The target is a DUF1311 domain-containing protein from Pseudomonas fluorescens.

Target sequence: MHGRLYLSALLLAGPALASEPSRYSYDEAPTDGYMYAVRYQQAKLACESLPDDLEADYAKAMRLTKEASPKFERTYAKGLTANIRWRKPATSEDQQQECEQSQHALRVTVNLARQWFPGGW

Starting nanobody binder, numbered sequentially along its chain: QVQLVESGGGLVRPGGSLRLSCAASGSIDSNYIMGWYRQAPGKQRELVARIYPEDFTDYADSVKGRFTISRDNAKNAVYLQMNSLKPEDTAVYYCNAANVFPPALDYWGQGTQVTVSS

Structure prediction before any mutation:
């Protein structure tokens, strides 16, 4: 795995970590529209409700990503029709755990967008 | 945890064909987006092809019609059939696996060299 956190001129021991755009272009690619759609749908299935700030942050991350990614809408549309393989948990404790994991996936997605579009936050 | 190992690279003349393979250790199920990326010296790594959980595919414009991505879930493997190869296809080719669901981690192979030359 390439060093994903070697972005910007963080004062590490070498300009090679921050100087070549091609070294990091893939790791800096926006999250795919398919993933945005599937992760949100999973969270809505697993959680009774989502925190308002998380909903707002996710919508913003998605907007920024859509503006930057010509293929976003095509893959997003495919994600909306994805066959989500969520299995109903046996207990309410297991469903709460699924909800927490689903919210975490949204937060990871938001955090990646913050890294890729720092001026937009 | 997943490890990806590419194979099938080599030297080929323009107009020739190669088939790259990506073998996964650990469970790669239908919830992964699998992809092939390439990086030529001095250039940014770029997407070549992706295959999504429902098996729809996406290709870079420069390879559309010449390359085909496929997966075999029973063999835990992903392939890139490369036809009508051009010198511009010379690069190190990398396999990537991205889980759609939590935890949202990407896995990368070490890469395999493809050289298209007279």
């Amino acid at each position: 795995m390439h060093g994903r956190l070697y972005l910007s001129a963080l004062l590490l021991a070498g300009p090679a970590l921050a100087s070549e755009p091609s070294r990091y272009s893939y790791d800096e690619a926006p999250t795919d529209g398919y993933m945005y759609a599937v992760r949100y749908q999973q969270a809505k299935l697993a959680c009774e409700s989502l925190p308002d700030d998380l909903e707002a942050d996710y919508a913003k991350a998605m907007r920024l990503t859509k503006e930057a990614s010509p293929k976003f809408e095509r893959t997003y549309a495919k994600g909306l029709t994805a066959n989500i393989r969520w299995r109903k948990p046996a207990t309410s404790e297991d469903q709460q755990q699924e909800c927490e994991q689903s919210q975490h996936a949204l937060r990871v997605t938001v955090n990646l967008a913050r890294q890729w579009f720092p001026g937009g936050w | 945890q997943v490890q990806l190992v590419e194979s099938g690279g080599g030297l080929v003349r323009p107009g020739g064909s190669l088939r790259l393979s990506c073998a996964a250790s650990g469970s790669i199920d239908s919830n992964y987006i699998m992809g092939w990326y390439r990086q030529a010296p001095g250039k940014q790594r770029e997407l070549v092809a992706r295959i999504y959980p429902e098996d729809f595919t996406d290709y870079a414009d420069s390879v559309k019609g010449r390359f085909t991505i496929s997966r075999d879930n029973a063999k835990n493997a992903v392939y890139l059939q490369m036809n009508s190869l051009k010198p511009e296809d010379t690069a190190v080719y990398y396999c990537n696996a991205a889980n759609v669901f939590p935890p949202a981690l990407d896995y990368w192979g070490q890469g395999t060299q493809v050289t298209v030359s007279s």

All structures and changes in binding described here are computed predictions, not measurements.

## Trial 1: A98→L

It seems that A98→L, placed in CDR3 of the starting design, is inconsequential for predicted binding. The alanine only grazes target M35, whereas the longer leucine rests against it, and the binder shifts on the target. Leucine and methionine are compatible nonpolar partners, but the added contact brings no clear gain. The starting design remains the running best.

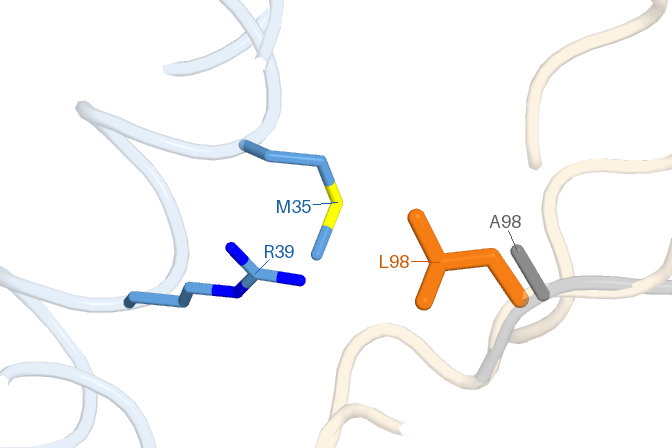
A98→L, with the old side chain in gray, the new one in orange, and target M35 and R39 in blue. The close-ups each come from a single predicted structure, whose polar contacts are dashed; the text counts only contacts that most of the models share.

## Trial 2: Y52→Q, D106→E and Y107→R

If Y52→Q in CDR2 were made along with D106→E and Y107→R in CDR3, predicted binding would be severely compromised. Beforehand, binder Y52 hydrogen-bonds to target D32 and lies against both D32 and Y34. Binder D106 only brushes target Y26, and binder Y107 has no consistent partner. The variant cannot be placed reliably on the target, so its contacts are unknown. Losing the ring at position 52 is a plausible cause, though not an isolated one. All three substitutions are dropped.

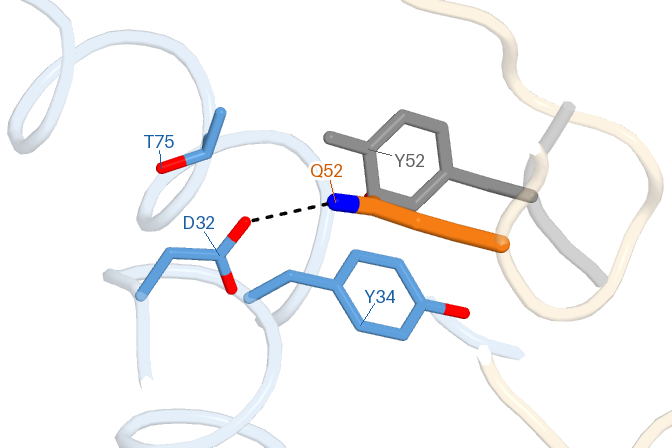
Y52→Q, shown with target D32, Y34 and T75.

## Trial 3: E54→W

Introduced into CDR2, E54→W is a predicted setback for binding. The glutamate sits against target A82 and hydrogen-bonds to the backbone of target N83. With tryptophan, no dependable binding arrangement emerges. Its large ring system may be hard to fit beside this target loop, but there are no new contacts from which to judge. The binder keeps E54.

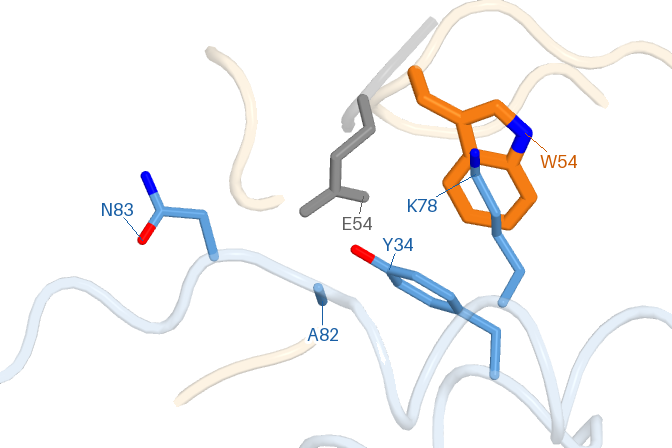
E54→W, shown with target Y34, K78, A82 and N83.

## Trial 4: A98→L, V100→I and D106→L

It seems that A98→L, V100→I and D106→L, placed together in CDR3, are favorable to predicted binding. Binder L98 settles against target M35. Binder I100 lies against target M35 and V38, where the valine meets Y34 and V38 and bonds through its backbone to R39. Binder L106 only skims target Y26 and D27.

As the binder shifts, its D61 gains a salt bridge with target K71, its F101 reaches target W86, and its P102 backbone hydrogen-bonds to target R87. Better coverage of nonpolar surface may explain the gain. Since A98→L alone is neutral, the other substitutions or the combination presumably matter. All three enter the running best.

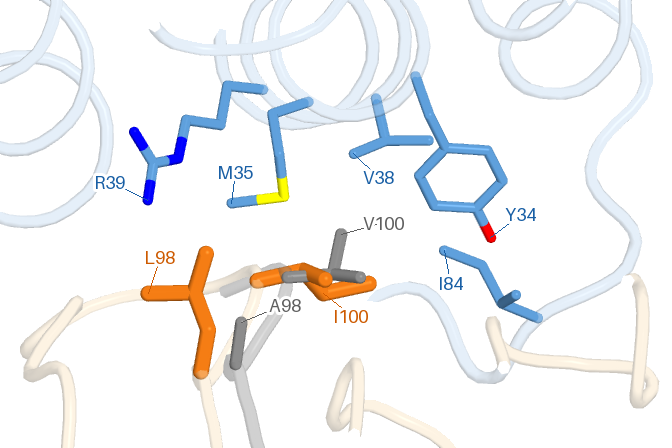
V100→I and A98→L, shown with target Y34, M35, V38, R39 and I84.

## Trial 5: P102→Y

If P102→Y were made in CDR3, binding would be expected to improve. The proline rests on target Q101 and A105 and makes a backbone hydrogen bond to target R87. Tyrosine lies against target R87 and Q101 and hydrogen-bonds to both R87 and E98. A broad ring tipped with a hydroxyl probably suits this polar patch because it can pack and bond at once.

The binder also moves, bringing its N99 backbone and P103 to target R39 while losing some contacts, including the salt bridge from its D61 to target K71. Y102 is carried forward.

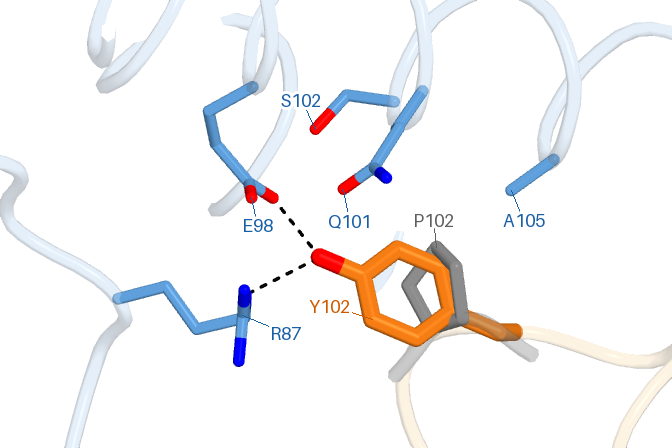
P102→Y, shown with target R87, E98, Q101 and A105.

## Trial 6: E54→G

Introduced into CDR2 of the running best, E54→G is a neutral change for modelled binding. Glycine gives up the glutamate's contacts with target A82 and N83. In the shifted complex, however, binder P53 and I100 reach target I84, and binder D61 again pairs with target K71. These gains may offset the loss, so position 54 appears to tolerate losing its side chain better than gaining a very bulky one. The substitution is not kept.

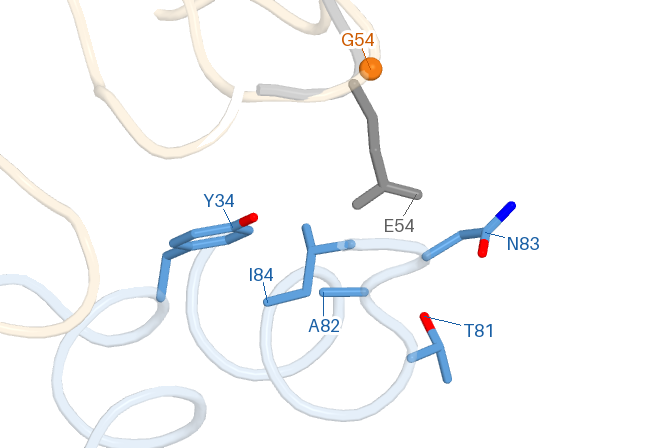
E54→G, shown with target Y34, A82, N83 and I84.

## Trial 7: N31→E

It seems that N31→E, placed in CDR1 of the running best, favors predicted binding. The asparagine hydrogen-bonds to the backbone of target R85. With a shift of the binder, glutamate instead forms a salt bridge with target R87. This target loop carries both arginines, so a negative side chain probably complements it better than a neutral amide does. E31 joins the running best.

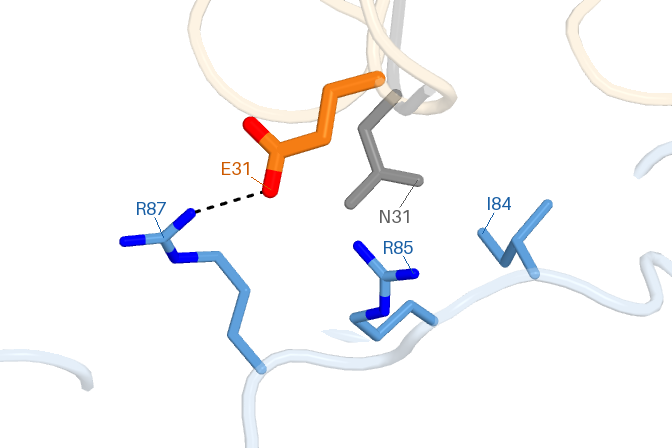
N31→E, shown with target I84, R85 and R87.

## Trial 8: Y52→K

If Y52→K were made in CDR2, predicted binding would be compromised. Lysine replaces the tyrosine's hydrogen bond to target D32 with a salt bridge and still touches target Y34. Yet the binder shifts, its D58 comes close to the like-charged target D32, and its I100 leaves target Y34. The new charge pair apparently does not make up for these changes and the missing ring. Y52 stays.

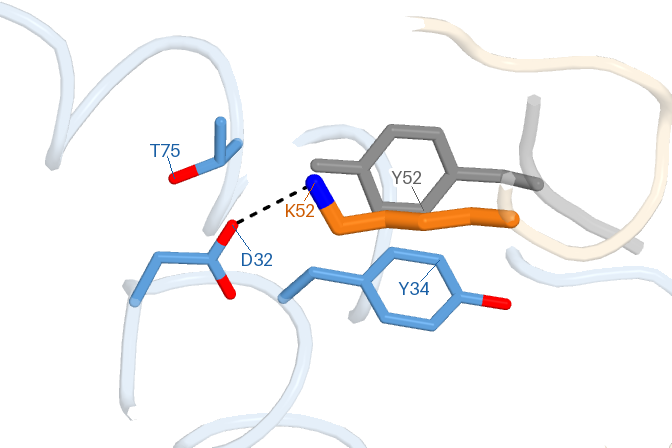
Y52→K, shown with target D32, Y34 and T75.

## Trial 9: Y52→P, F101→I and P103→I

Introduced together, Y52→P in CDR2 and F101→I and P103→I in CDR3 are a large setback for computed binding. Proline at 52 loses the tyrosine's hold on target D32 and Y34. Isoleucine at 101 keeps target V38, Q42 and I84 but no longer reaches W86 or R87. Isoleucine at 103 keeps target V108 and trades R39 and A105 for H104. The binder now sits in a different arrangement, and the damage cannot be assigned to one substitution. None is kept.

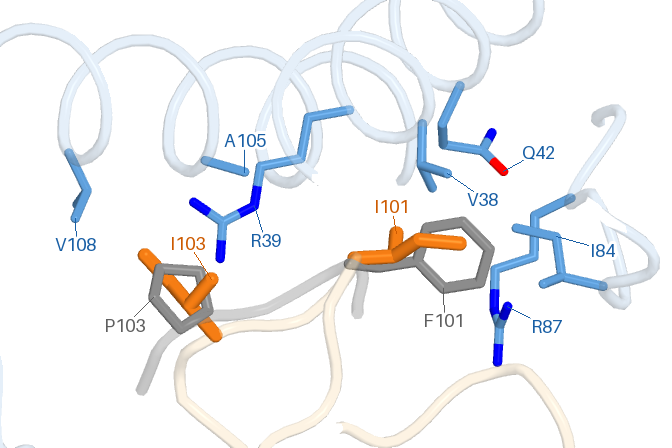
F101→I and P103→I, shown with target V38, R39, Q42, I84, R87, A105 and V108.

## Trial 10: S30→W, I33→L and N99→L

It seems that S30→W and I33→L in CDR1, with N99→L in CDR3, are strongly unfavorable to predicted binding. Tryptophan lies against target R85, which the serine hardly reaches. Leucine at 33 keeps target M35 but loses Y34, while leucine at 99 preserves the backbone bond to target R39. The binder shifts, and its Y102 loses the hydrogen bond to target E98. These losses may outweigh the new packing, though the individual effects are unresolved. The running best is unchanged.

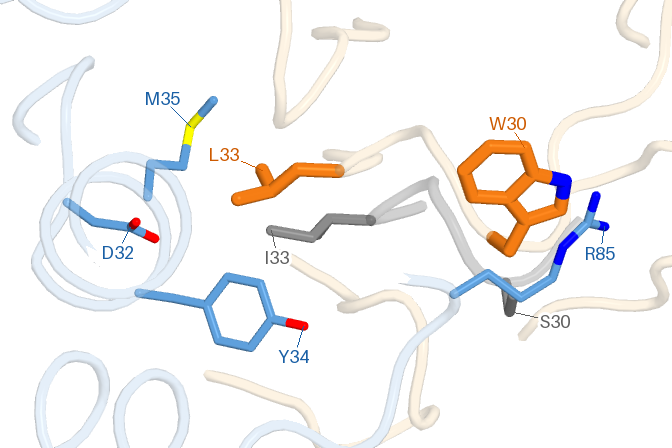
I33→L and S30→W, shown with target D32, Y34, M35 and R85.

## Trial 11: P53→V

If P53→V were made in CDR2, predicted binding would be essentially untouched. Proline rests on target Y34, whereas valine rests on target I84. Binder E54 picks up packing against target Y34, and binder Y52 loses its packing against target D32. This looks like an even exchange between small nonpolar side chains, and P53 is retained.

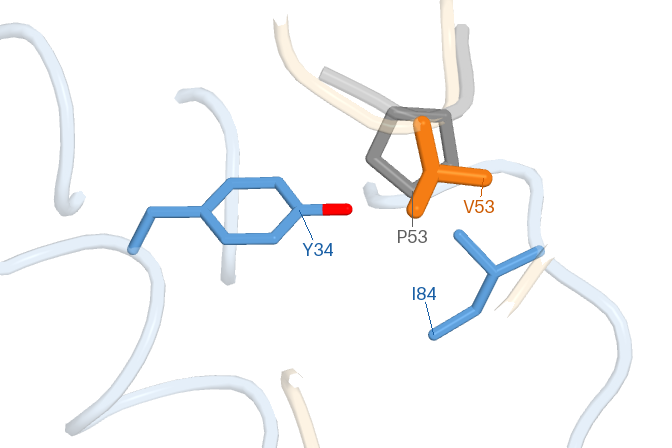
P53→V, shown with target Y34 and I84.

## Trial 12: I33→V

Introduced into CDR1, I33→V is predicted to be neutral for binding. Isoleucine touches target Y34 and M35, while valine, one carbon smaller, has no lasting contact with either. The binder shifts, and its E54 leaves target I84. The lack of a clear penalty suggests that these contacts contribute little. The running best keeps I33.

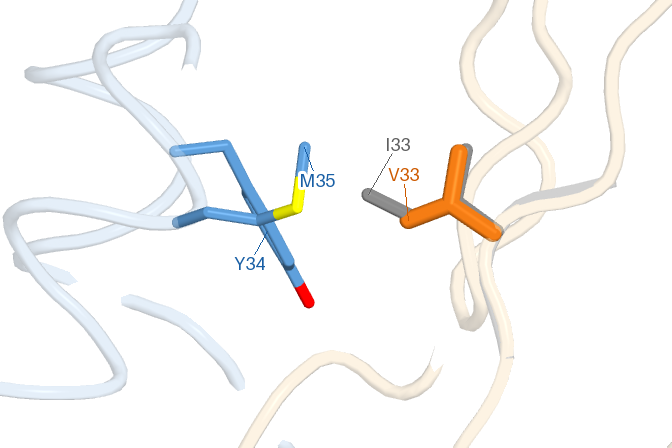
I33→V, shown with target Y34 and M35.

## Trial 13: E31→F, I33→V and N99→H

It seems that E31→F and I33→V in CDR1, with N99→H in CDR3, are unfavorable to modelled binding. Phenylalanine leans on target R85 but gives up the salt bridge with target R87. Valine again loses target Y34 and M35, and histidine keeps the backbone bond to target R39. Because I33→V alone is neutral and E31 helps in trial 7, the lost charge is a reasonable suspect, although the histidine may contribute. The set is discarded.

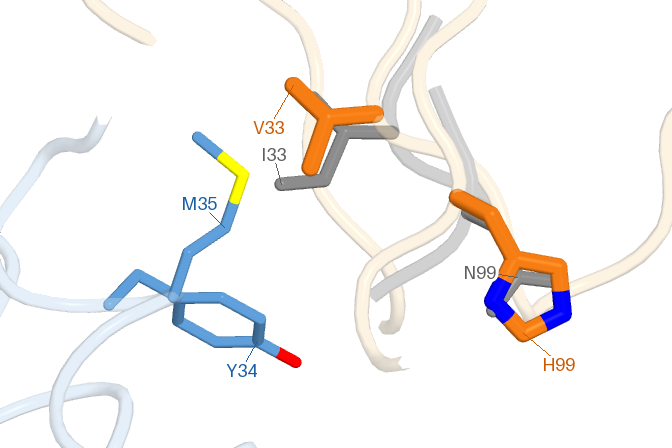
I33→V and N99→H, shown with target Y34 and M35.

## Trial 14: I100→P

If I100→P were made in CDR3, binding would be expected to suffer. Proline keeps the isoleucine's contacts with target Y34, V38 and R39, so local contacts do not explain the result. Its constrained backbone may instead drive the shift seen elsewhere. Binder E31 loses its salt bridge with target R87 and binder I33 leaves target M35, although binder E54 gains a salt bridge with target K78. I100 stays.

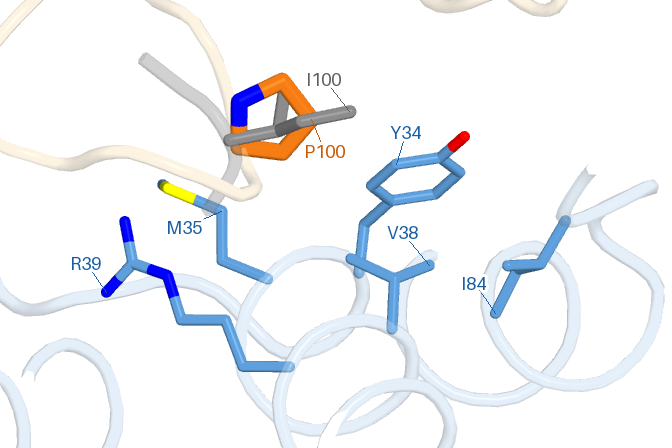
I100→P, shown with target Y34, M35, V38 and R39.

## Trial 15: I33→W

Introduced into CDR1, I33→W is a major setback for predicted binding. Tryptophan keeps the isoleucine's contact with target M35 and loses the one with target Y34. That loss can hardly be the explanation, since valine loses both without clear cost. More likely, the large ring is difficult to accommodate here. The substitution is dropped.

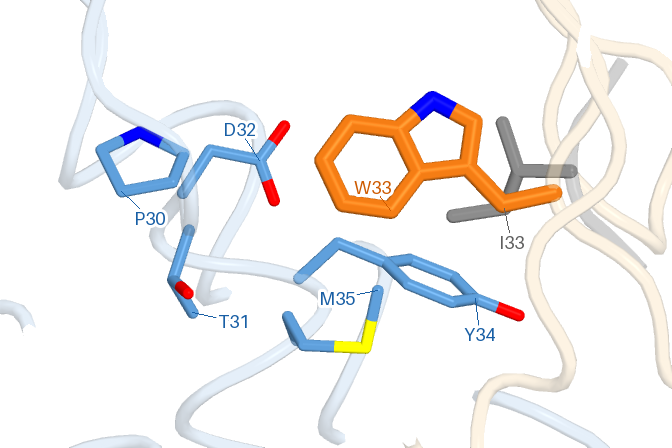
I33→W, shown with target P30, T31, D32, Y34 and M35.

## Trial 16: F56→Y

It seems that F56→Y, placed in CDR2, is of little consequence for computed binding. Phenylalanine lies against target Y34 and K78. Tyrosine lies against target R74 and K78 and hydrogen-bonds to R74, while binder E54 loses touch with target I84. The polar gain may simply balance the lost packing. F56 is retained.

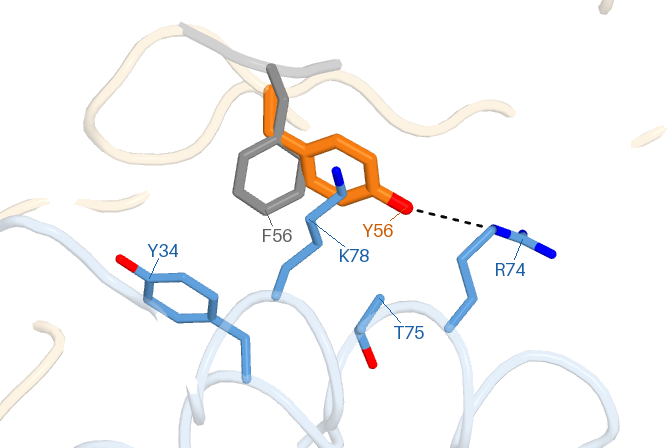
F56→Y, shown with target Y34, R74, T75 and K78.

## Trial 17: A104→D

If A104→D were made in CDR3, predicted binding would stay about the same. Alanine has no regular partner on the target, whereas aspartate hydrogen-bonds to target H104. Such a bond may do little more than replace bonds to water. The substitution is not carried forward.

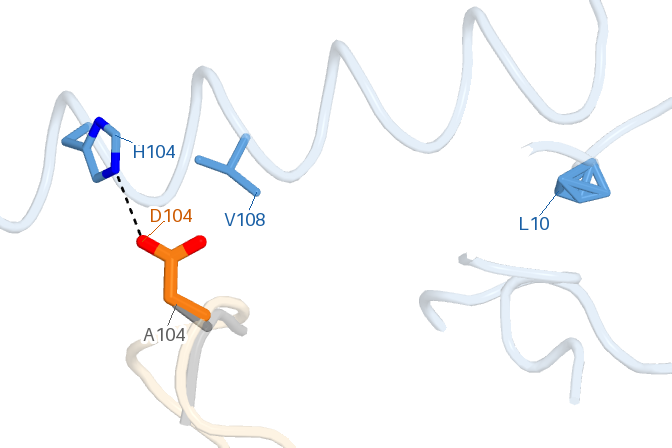
Binder A104→D, shown with target L10, H104 and V108.

## The resulting design

The overall best is the design from trial 7, carrying N31→E, A98→L, V100→I, P102→Y and D106→L. It is predicted to bind far better than the starting design, and its interface is modelled with confidence.

Final sequence: QVQLVESGGGLVRPGGSLRLSCAASGSIDSEYIMGWYRQAPGKQRELVARIYPEDFTDYADSVKGRFTISRDNAKNAVYLQMNSLKPEDTAVYYCNALNIFYPALLYWGQGTQVTVSS

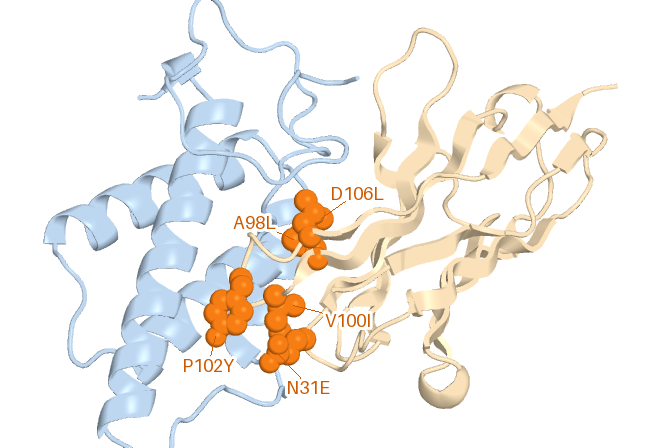
The whole final complex, with the target in pale blue, the binder in pale orange and the side chains that differ from the start as orange spheres.

## What this target wants from a binder

The predictions favor a largely nonpolar CDR3. Binder L98 and I100 cover target Y34, M35 and V38, binder F101 spans target V38, Q42, I84, W86 and R87, and binder P103 meets target R39, A105 and V108. The case for these side chains rests mostly on contacts and grouped substitutions. The clearest single gains surround target R87: a negative side chain at binder position 31, and a tyrosine at 102 that also bonds to target E98.

In CDR2, the predictions favor keeping tyrosine at 52 against target D32 and Y34. Nearby, binder R50 pairs with target D32 and binder D58 with target K71 and R74, although neither position is varied. Binder positions 53, 56 and 104 accept the substitutions tried without clear benefit.

The predictions disfavor tryptophan at binder positions 33 and 54, both of which tolerate smaller residues, as well as lysine at 52 and proline at 100. An added salt bridge or hydrogen bond does not guarantee a predicted gain, and should be weighed against what the rest of the interface gives up.